# Mutating a minibinder against a Deinococcus sigma-70 region 2 protein

The target was an RNA polymerase sigma-70 region 2 domain-containing protein from Deinococcus.

Target sequence: MEQDLRDIFRDPSSDQALQDSAILLQGLADGDEAALCLLHRQYAGQLLTLAMRQGLSNPEQAVEDAFMLMYRSAGCFTRCALEPSIWIIGMAFWHFRRMRSDSVGSP

Starting binder sequence: QSEFEELREKALSKAKKLKSKKDLTKAMDEFQDKFGESMDKMMEANEDEDDEEFFEKKSKAFKYFQEVMKVFLNKIEELQ

All structures and binding outcomes described here were computed, and none was measured.

## Binder helices 2 and 3

The first mutant of the binder carried tyrosine in place of Lys21, in helix 2, and threonine in place of Ile76, in helix 3. It was predicted to bind more weakly than the starting design, which remained the reference. Lys21 had only grazed target Glu2, and Ile76 target Arg6. The mutant could not be placed on the target with confidence, and such marginal contacts did not explain why.

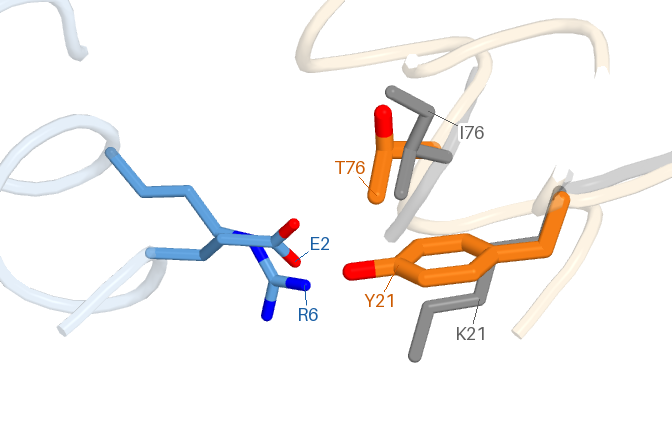
Tyrosine in place of Lys21 and threonine in place of Ile76, laid onto the reference pose near target Glu2 and Arg6, with old side chains gray, new ones orange and target residues blue. These views use one predicted model apiece and draw its polar contacts as dashes; the description keeps to bonds found in a majority of the models.

Methionine in place of Glu52 and leucine in place of Phe62, both in helix 3, were together expected to reduce affinity. Glu52 had made no lasting contact, whereas Phe62 had rested against target Trp87, Gly90 and Met91. No reliable complex emerged. Glycine leaves a shallow hollow on a helix, which leucine may have covered less well than a flat ring, although that mutation was not tested alone.

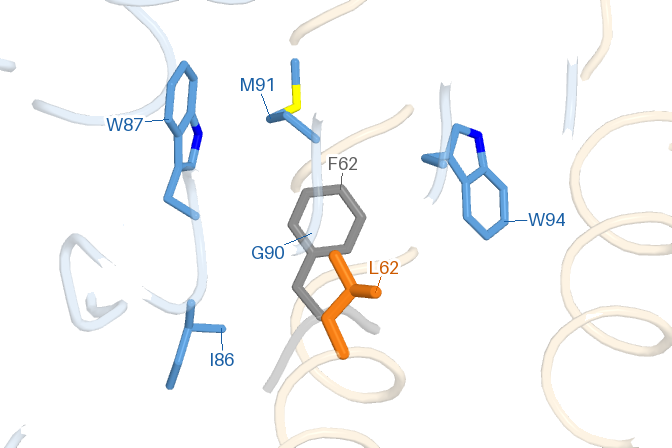
Leucine in place of Phe62, with target Ile86, Trp87, Gly90, Met91 and Trp94.

With alanine in place of Leu73, late in helix 3, the binder was predicted to bind far more tightly, and this mutant became the reference. Leucine had touched target Leu5, Arg6 and Phe9, of which alanine kept Leu5 and Arg6. Binder Asn74 now reached target Arg6 and binder Ile76 reached target Leu5, although binder Asp40 lost its salt bridge to target Arg97. The branched shape of leucine may have kept this end of the helix from settling against the target.

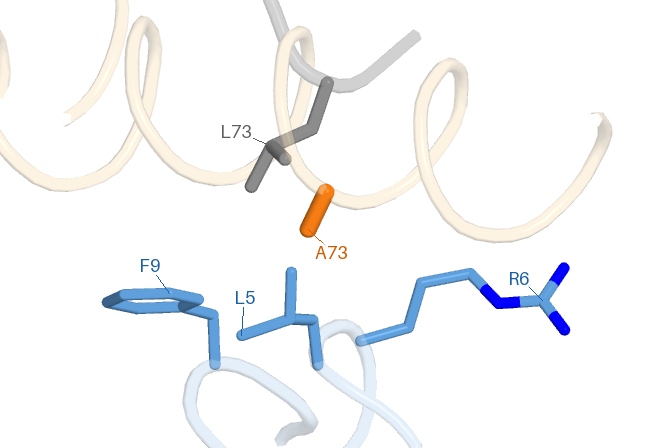
Alanine in place of Leu73, with target Leu5, Arg6 and Phe9.

One turn farther along, alanine in place of Ile76 was predicted to weaken binding greatly. The side chain exchanged its contact with target Leu5 for one with Glu2, and binder Asn74 parted from target Arg6. A new salt bridge between that arginine and binder Glu77 evidently did not compensate. Position 76 probably needed enough hydrophobic bulk to reach the target leucine.

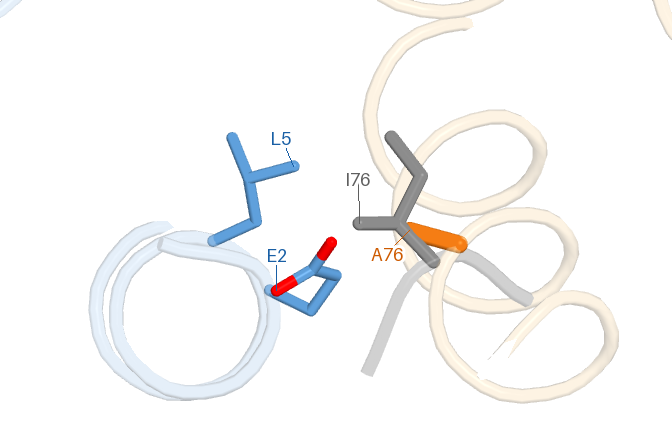
Alanine in place of Ile76, with target Glu2 and Leu5.

## The central helical face

Glutamate in place of Asp29, in helix 2, combined with tyrosine in place of Phe62, was expected to reduce affinity sharply. Asp29 had formed a salt bridge with target Arg53, and Phe62 had lain among target Leu82, Trp87, Gly90 and Met91. The mutant had no dependable pose. Burying a hydroxyl without a hydrogen-bond partner is costly, so tyrosine was a plausible cause, but the longer acid could also have contributed.

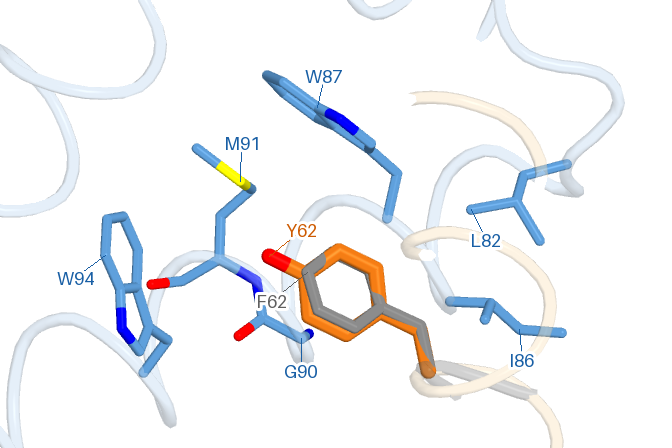
Tyrosine in place of Phe62, laid onto the reference pose among target Leu82, Ile86, Trp87, Gly90, Met91 and Trp94.

A mutant with tryptophan in place of both Met39, in helix 2, and Met69, in helix 3, was predicted to bind far more weakly. Met39 had fitted against target Phe93 and Trp94, and Met69 against target Phe9. The mutant's placement was too uncertain to assign contacts. Methionine can bend around aromatic rings, and a rigid indole may have been too bulky at either site or both.

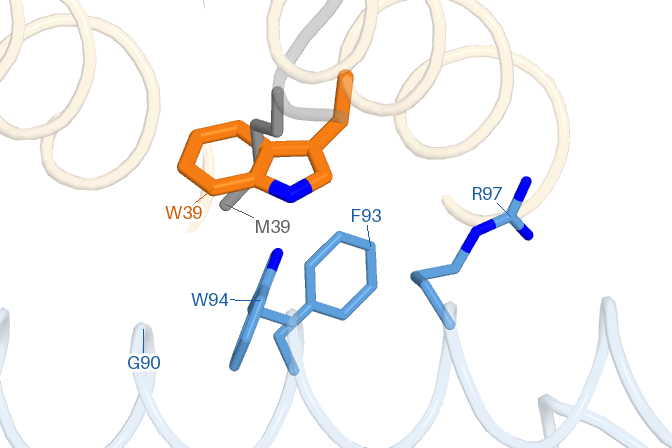
Tryptophan in place of Met39, with target Gly90, Phe93, Trp94 and Arg97.

Glutamate in place of Gln32, in helix 2, and tyrosine in place of Gln66, in helix 3, were expected to enhance affinity, and both passed into the new reference. Glu32 kept the glutamine's hydrogen bond to target Gln54 and its contact with Phe93, while adding a salt bridge to target Arg53. Gln66 had touched target Phe9 and Ile86; tyrosine also covered Ser85 and Ile89 and hydrogen-bonded to the Phe9 backbone. Binder Asp40 regained its bridge to target Arg97. The complementary charge, the broader ring or both could have accounted for the gain.

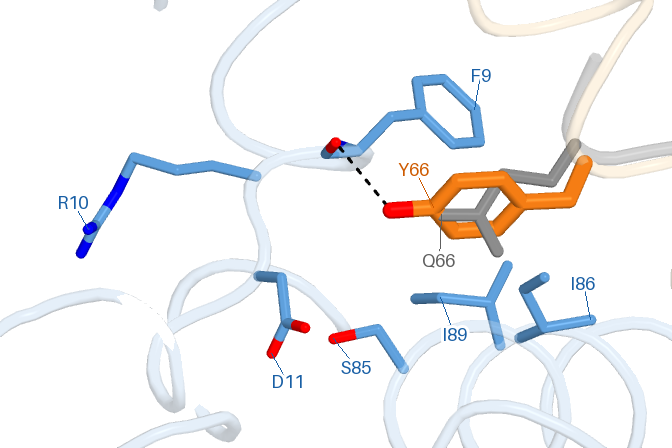
Tyrosine in place of Gln66, with target Phe9, Ser85, Ile86 and Ile89.

Valine in place of Met28, in helix 2, together with arginine in place of Tyr66, was predicted to weaken binding. Valine retained target Leu5 but no longer reached Arg53. Arginine formed salt bridges with target Asp11 and Glu83 and a hydrogen bond with Ser85, yet gave up Phe9 and Ile89. Binder Lys70 and Ala73 also lost contact with target Phe9. Exposed ion pairs compete with water, and these may have been worth less than the lost packing.

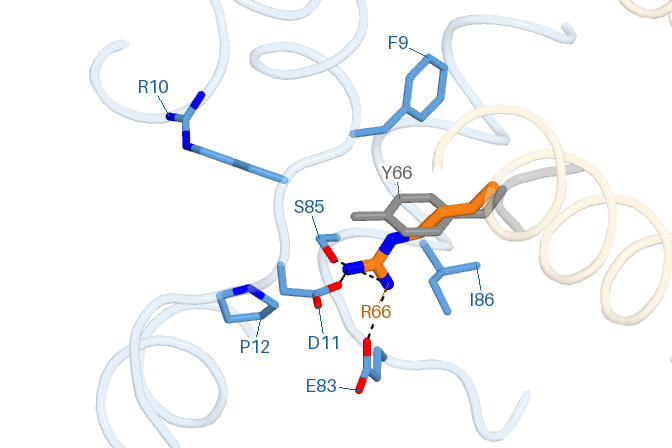
Arginine in place of Tyr66, with target Phe9, Asp11, Glu83, Ser85 and Ile86.

## The middle and end of helix 3

Aspartate in place of Asn74 left predicted affinity about the same and was not retained. Both side chains lay against target Arg6, and the added negative charge produced no salt bridge with it.

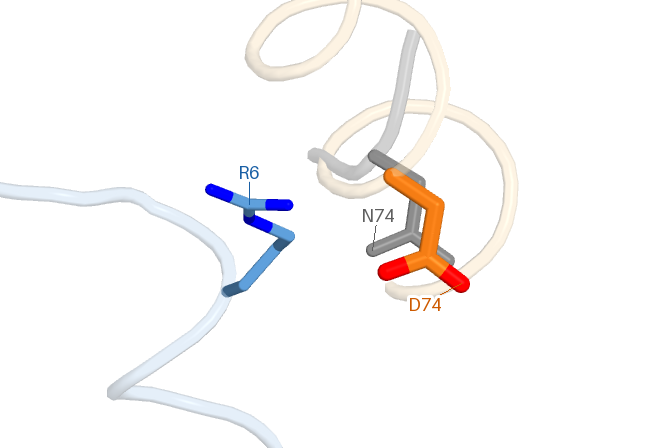
Aspartate in place of Asn74, with target Arg6.

The next mutant, with tryptophan in place of Phe62 and glycine in place of Ala73, was predicted to bind more weakly. Tryptophan kept the phenylalanine's partners and added target Ile86 and Trp94. Alanine had by now been in contact with target Leu5, Arg6 and Phe9, whereas glycine only skimmed Leu5 and Arg6. Glycine may have cost packing and helix stability, or the larger ring may have crowded its site; the two effects could not be separated.

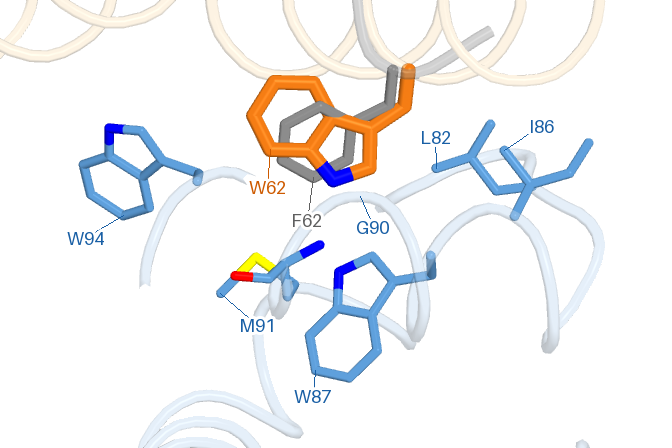
Tryptophan in place of Phe62, with target Leu82, Ile86, Trp87, Gly90, Met91 and Trp94.

Serine in place of Glu77 was expected to leave affinity essentially unchanged, so the reference stood. Glutamate had touched target Asp4, Leu5 and Arg6 and hydrogen-bonded to the Leu5 backbone, while serine met only Arg6. Relief from repulsion with target Asp4 perhaps balanced the lost contacts.

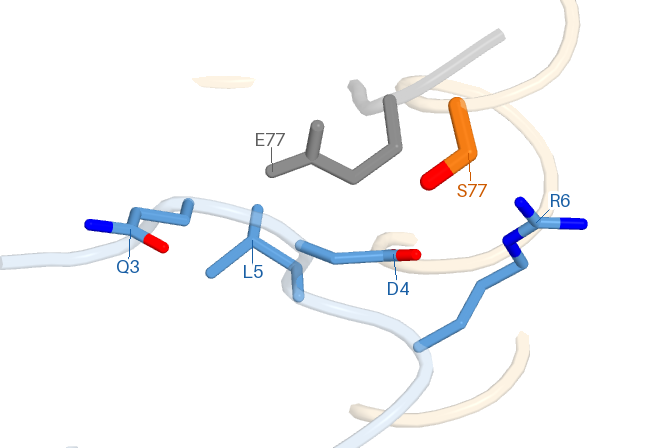
Serine in place of Glu77, with target Gln3, Asp4, Leu5 and Arg6.

## The connecting loop and helix 3

In the loop between helices 2 and 3, aspartate in place of Glu49 and asparagine in place of Asp50 were predicted to strengthen binding, and the pair joined the reference. Glu49 had merely brushed target Arg79, but Asp49 lay against target Cys76 and made a backbone hydrogen bond to Arg79. Asn50 gave up the aspartate's salt bridge to that arginine. Nearby, binder Met42 and Glu47 engaged target Trp94, and binder Met43 reached target Arg98. The two mutations may have reseated the loop in a way that helped its neighbors.

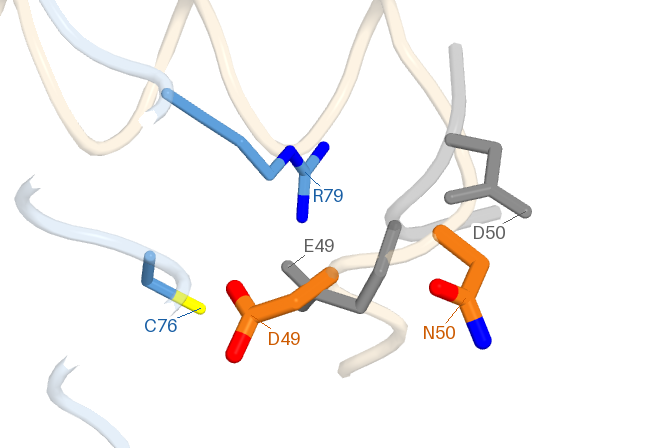
Aspartate in place of Glu49 and asparagine in place of Asp50, with target Cys76 and Arg79.

Isoleucine in place of Phe65, midway along helix 3, was expected to reduce affinity. Phenylalanine had spanned target Ile89 and Phe93, whereas isoleucine reached only Phe93. The recently gained contacts of binder Met42 and Met43 also disappeared, as did the hydrogen bond from binder Glu47 to target Trp94. Hydrophobicity without the reach of the ring seemed insufficient.

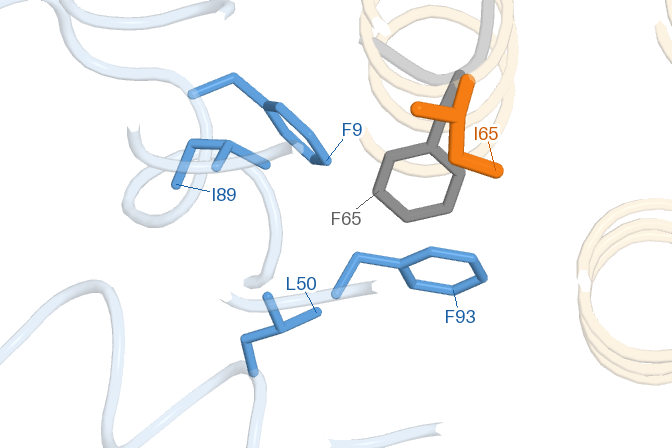
Isoleucine in place of Phe65, with target Phe9, Leu50, Ile89 and Phe93.

With leucine in place of Phe54, early in helix 3, the binder was predicted to bind more weakly. The ring had leaned on target Trp94, while leucine found no consistent partner. Binder Met42 also lost that tryptophan, and binder Met43 lost target Arg98, suggesting that Phe54 helped organize the surrounding cluster.

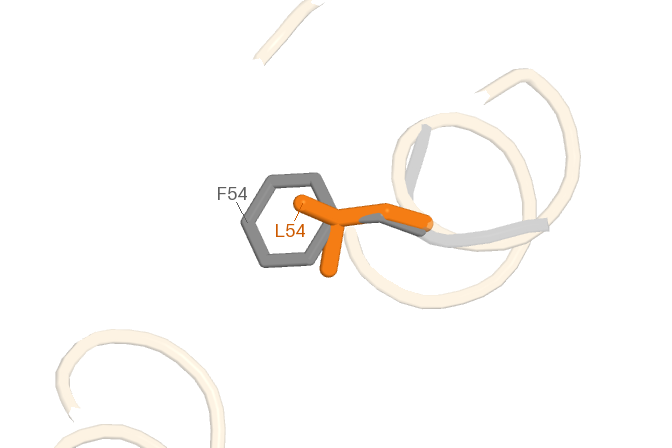
Leucine in place of Phe54, with the reference binder laid onto the mutant's pose and no target residue near enough to draw.

Tryptophan in place of Glu47, in the loop, and tyrosine in place of Lys58, in helix 3, made little difference to predicted binding, and neither was kept. Both original residues had contacted target Trp94, and Glu47 had also formed a salt bridge with target Arg98. Instead, the new tryptophan met target Cys76, while the tyrosine touched target Cys80 and hydrogen-bonded to Trp87. One set of contacts apparently replaced another of similar value.

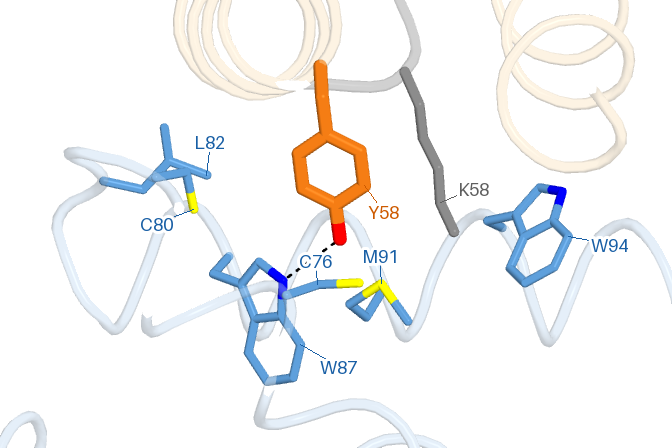
Tyrosine in place of Lys58, with target Cys76, Cys80, Trp87 and Trp94.

A mutant with methionine in place of Ala73 was predicted to bind about as tightly as the reference, which kept alanine. Methionine touched target Leu5 and Arg6 but not Phe9, and binder Asn74 and Ile76 lost their contacts with target Arg6 and Leu5, respectively. Tolerance of this long, flexible side chain suggested that leucine's drawback had been shape more than size.

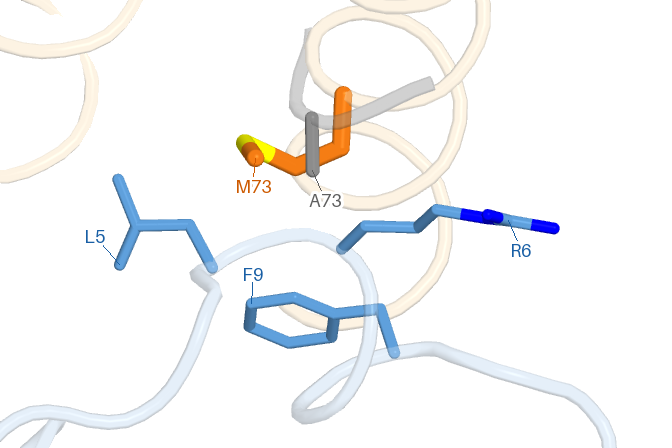
Methionine in place of Ala73, with target Leu5, Arg6 and Phe9.

Arginine in place of Glu47, along with tyrosine in place of Phe55 in helix 3, was predicted to weaken binding. Arginine lost the glutamate's interactions with target Trp94 and Arg98 and formed no stable replacements. Tyrosine kept target Cys76 and Arg79 but lost Cys80. Repulsion from target Arg98 was a plausible cause, though the added hydroxyl may have shared the blame.

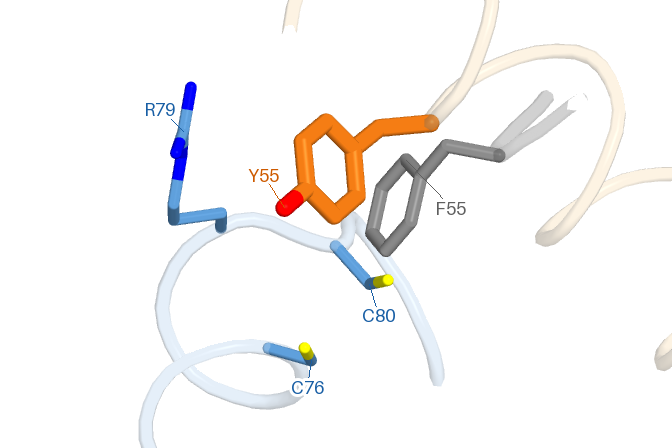
Tyrosine in place of Phe55, with target Cys76, Arg79 and Cys80.

## The whole interface

The best design combined glutamate in place of Gln32, aspartate in place of Glu49, asparagine in place of Asp50, tyrosine in place of Gln66 and alanine in place of Leu73. Its interface was modelled with confidence, and it was predicted to bind far more tightly than the starting design.

Final binder sequence: QSEFEELREKALSKAKKLKSKKDLTKAMDEFEDKFGESMDKMMEANEDDNDEEFFEKKSKAFKYFYEVMKVFANKIEELQ

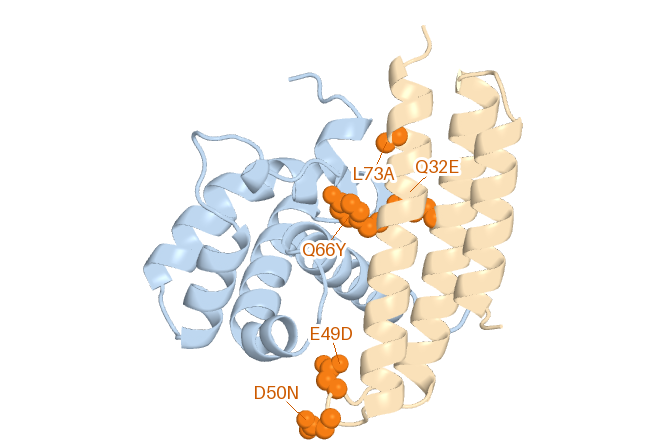
The final complex, with the target pale blue, the binder pale orange and side chains that differ from the start as orange spheres.

The predictions favored an aromatic core on the binder: Phe62 over target Trp87, Gly90 and Met91, Phe65 across target Ile89 and Phe93, Phe54 against target Trp94, and Phe55 by target Cys76 and Cys80. Binder Tyr66 linked target Phe9 to the helix bearing Ile86, and flexible methionines at binder positions 39 and 69 lay against the target's rings. Near target Leu5, the preferred binder residues were alanine or methionine at 73 and isoleucine at 76. Around this core, the favored design set binder Asp29 and Glu32 against target Arg53, binder Asp40 against target Arg97 and binder Glu47 against target Arg98, with its Asp49 and Asn50 loop beside target Arg79.

The predictions argued most directly against leucine at binder positions 54 and 73, isoleucine at 65 and alanine at 76. Less certainly, because the mutations came in pairs, they disfavored replacing Phe62, tryptophan at 39 and 69, arginine at 47 or 66, and glycine at 73. Additional bulk or salt bridges did not reliably enhance predicted affinity, which seemed to depend more on side chains whose shape fitted the target's hydrophobic surface.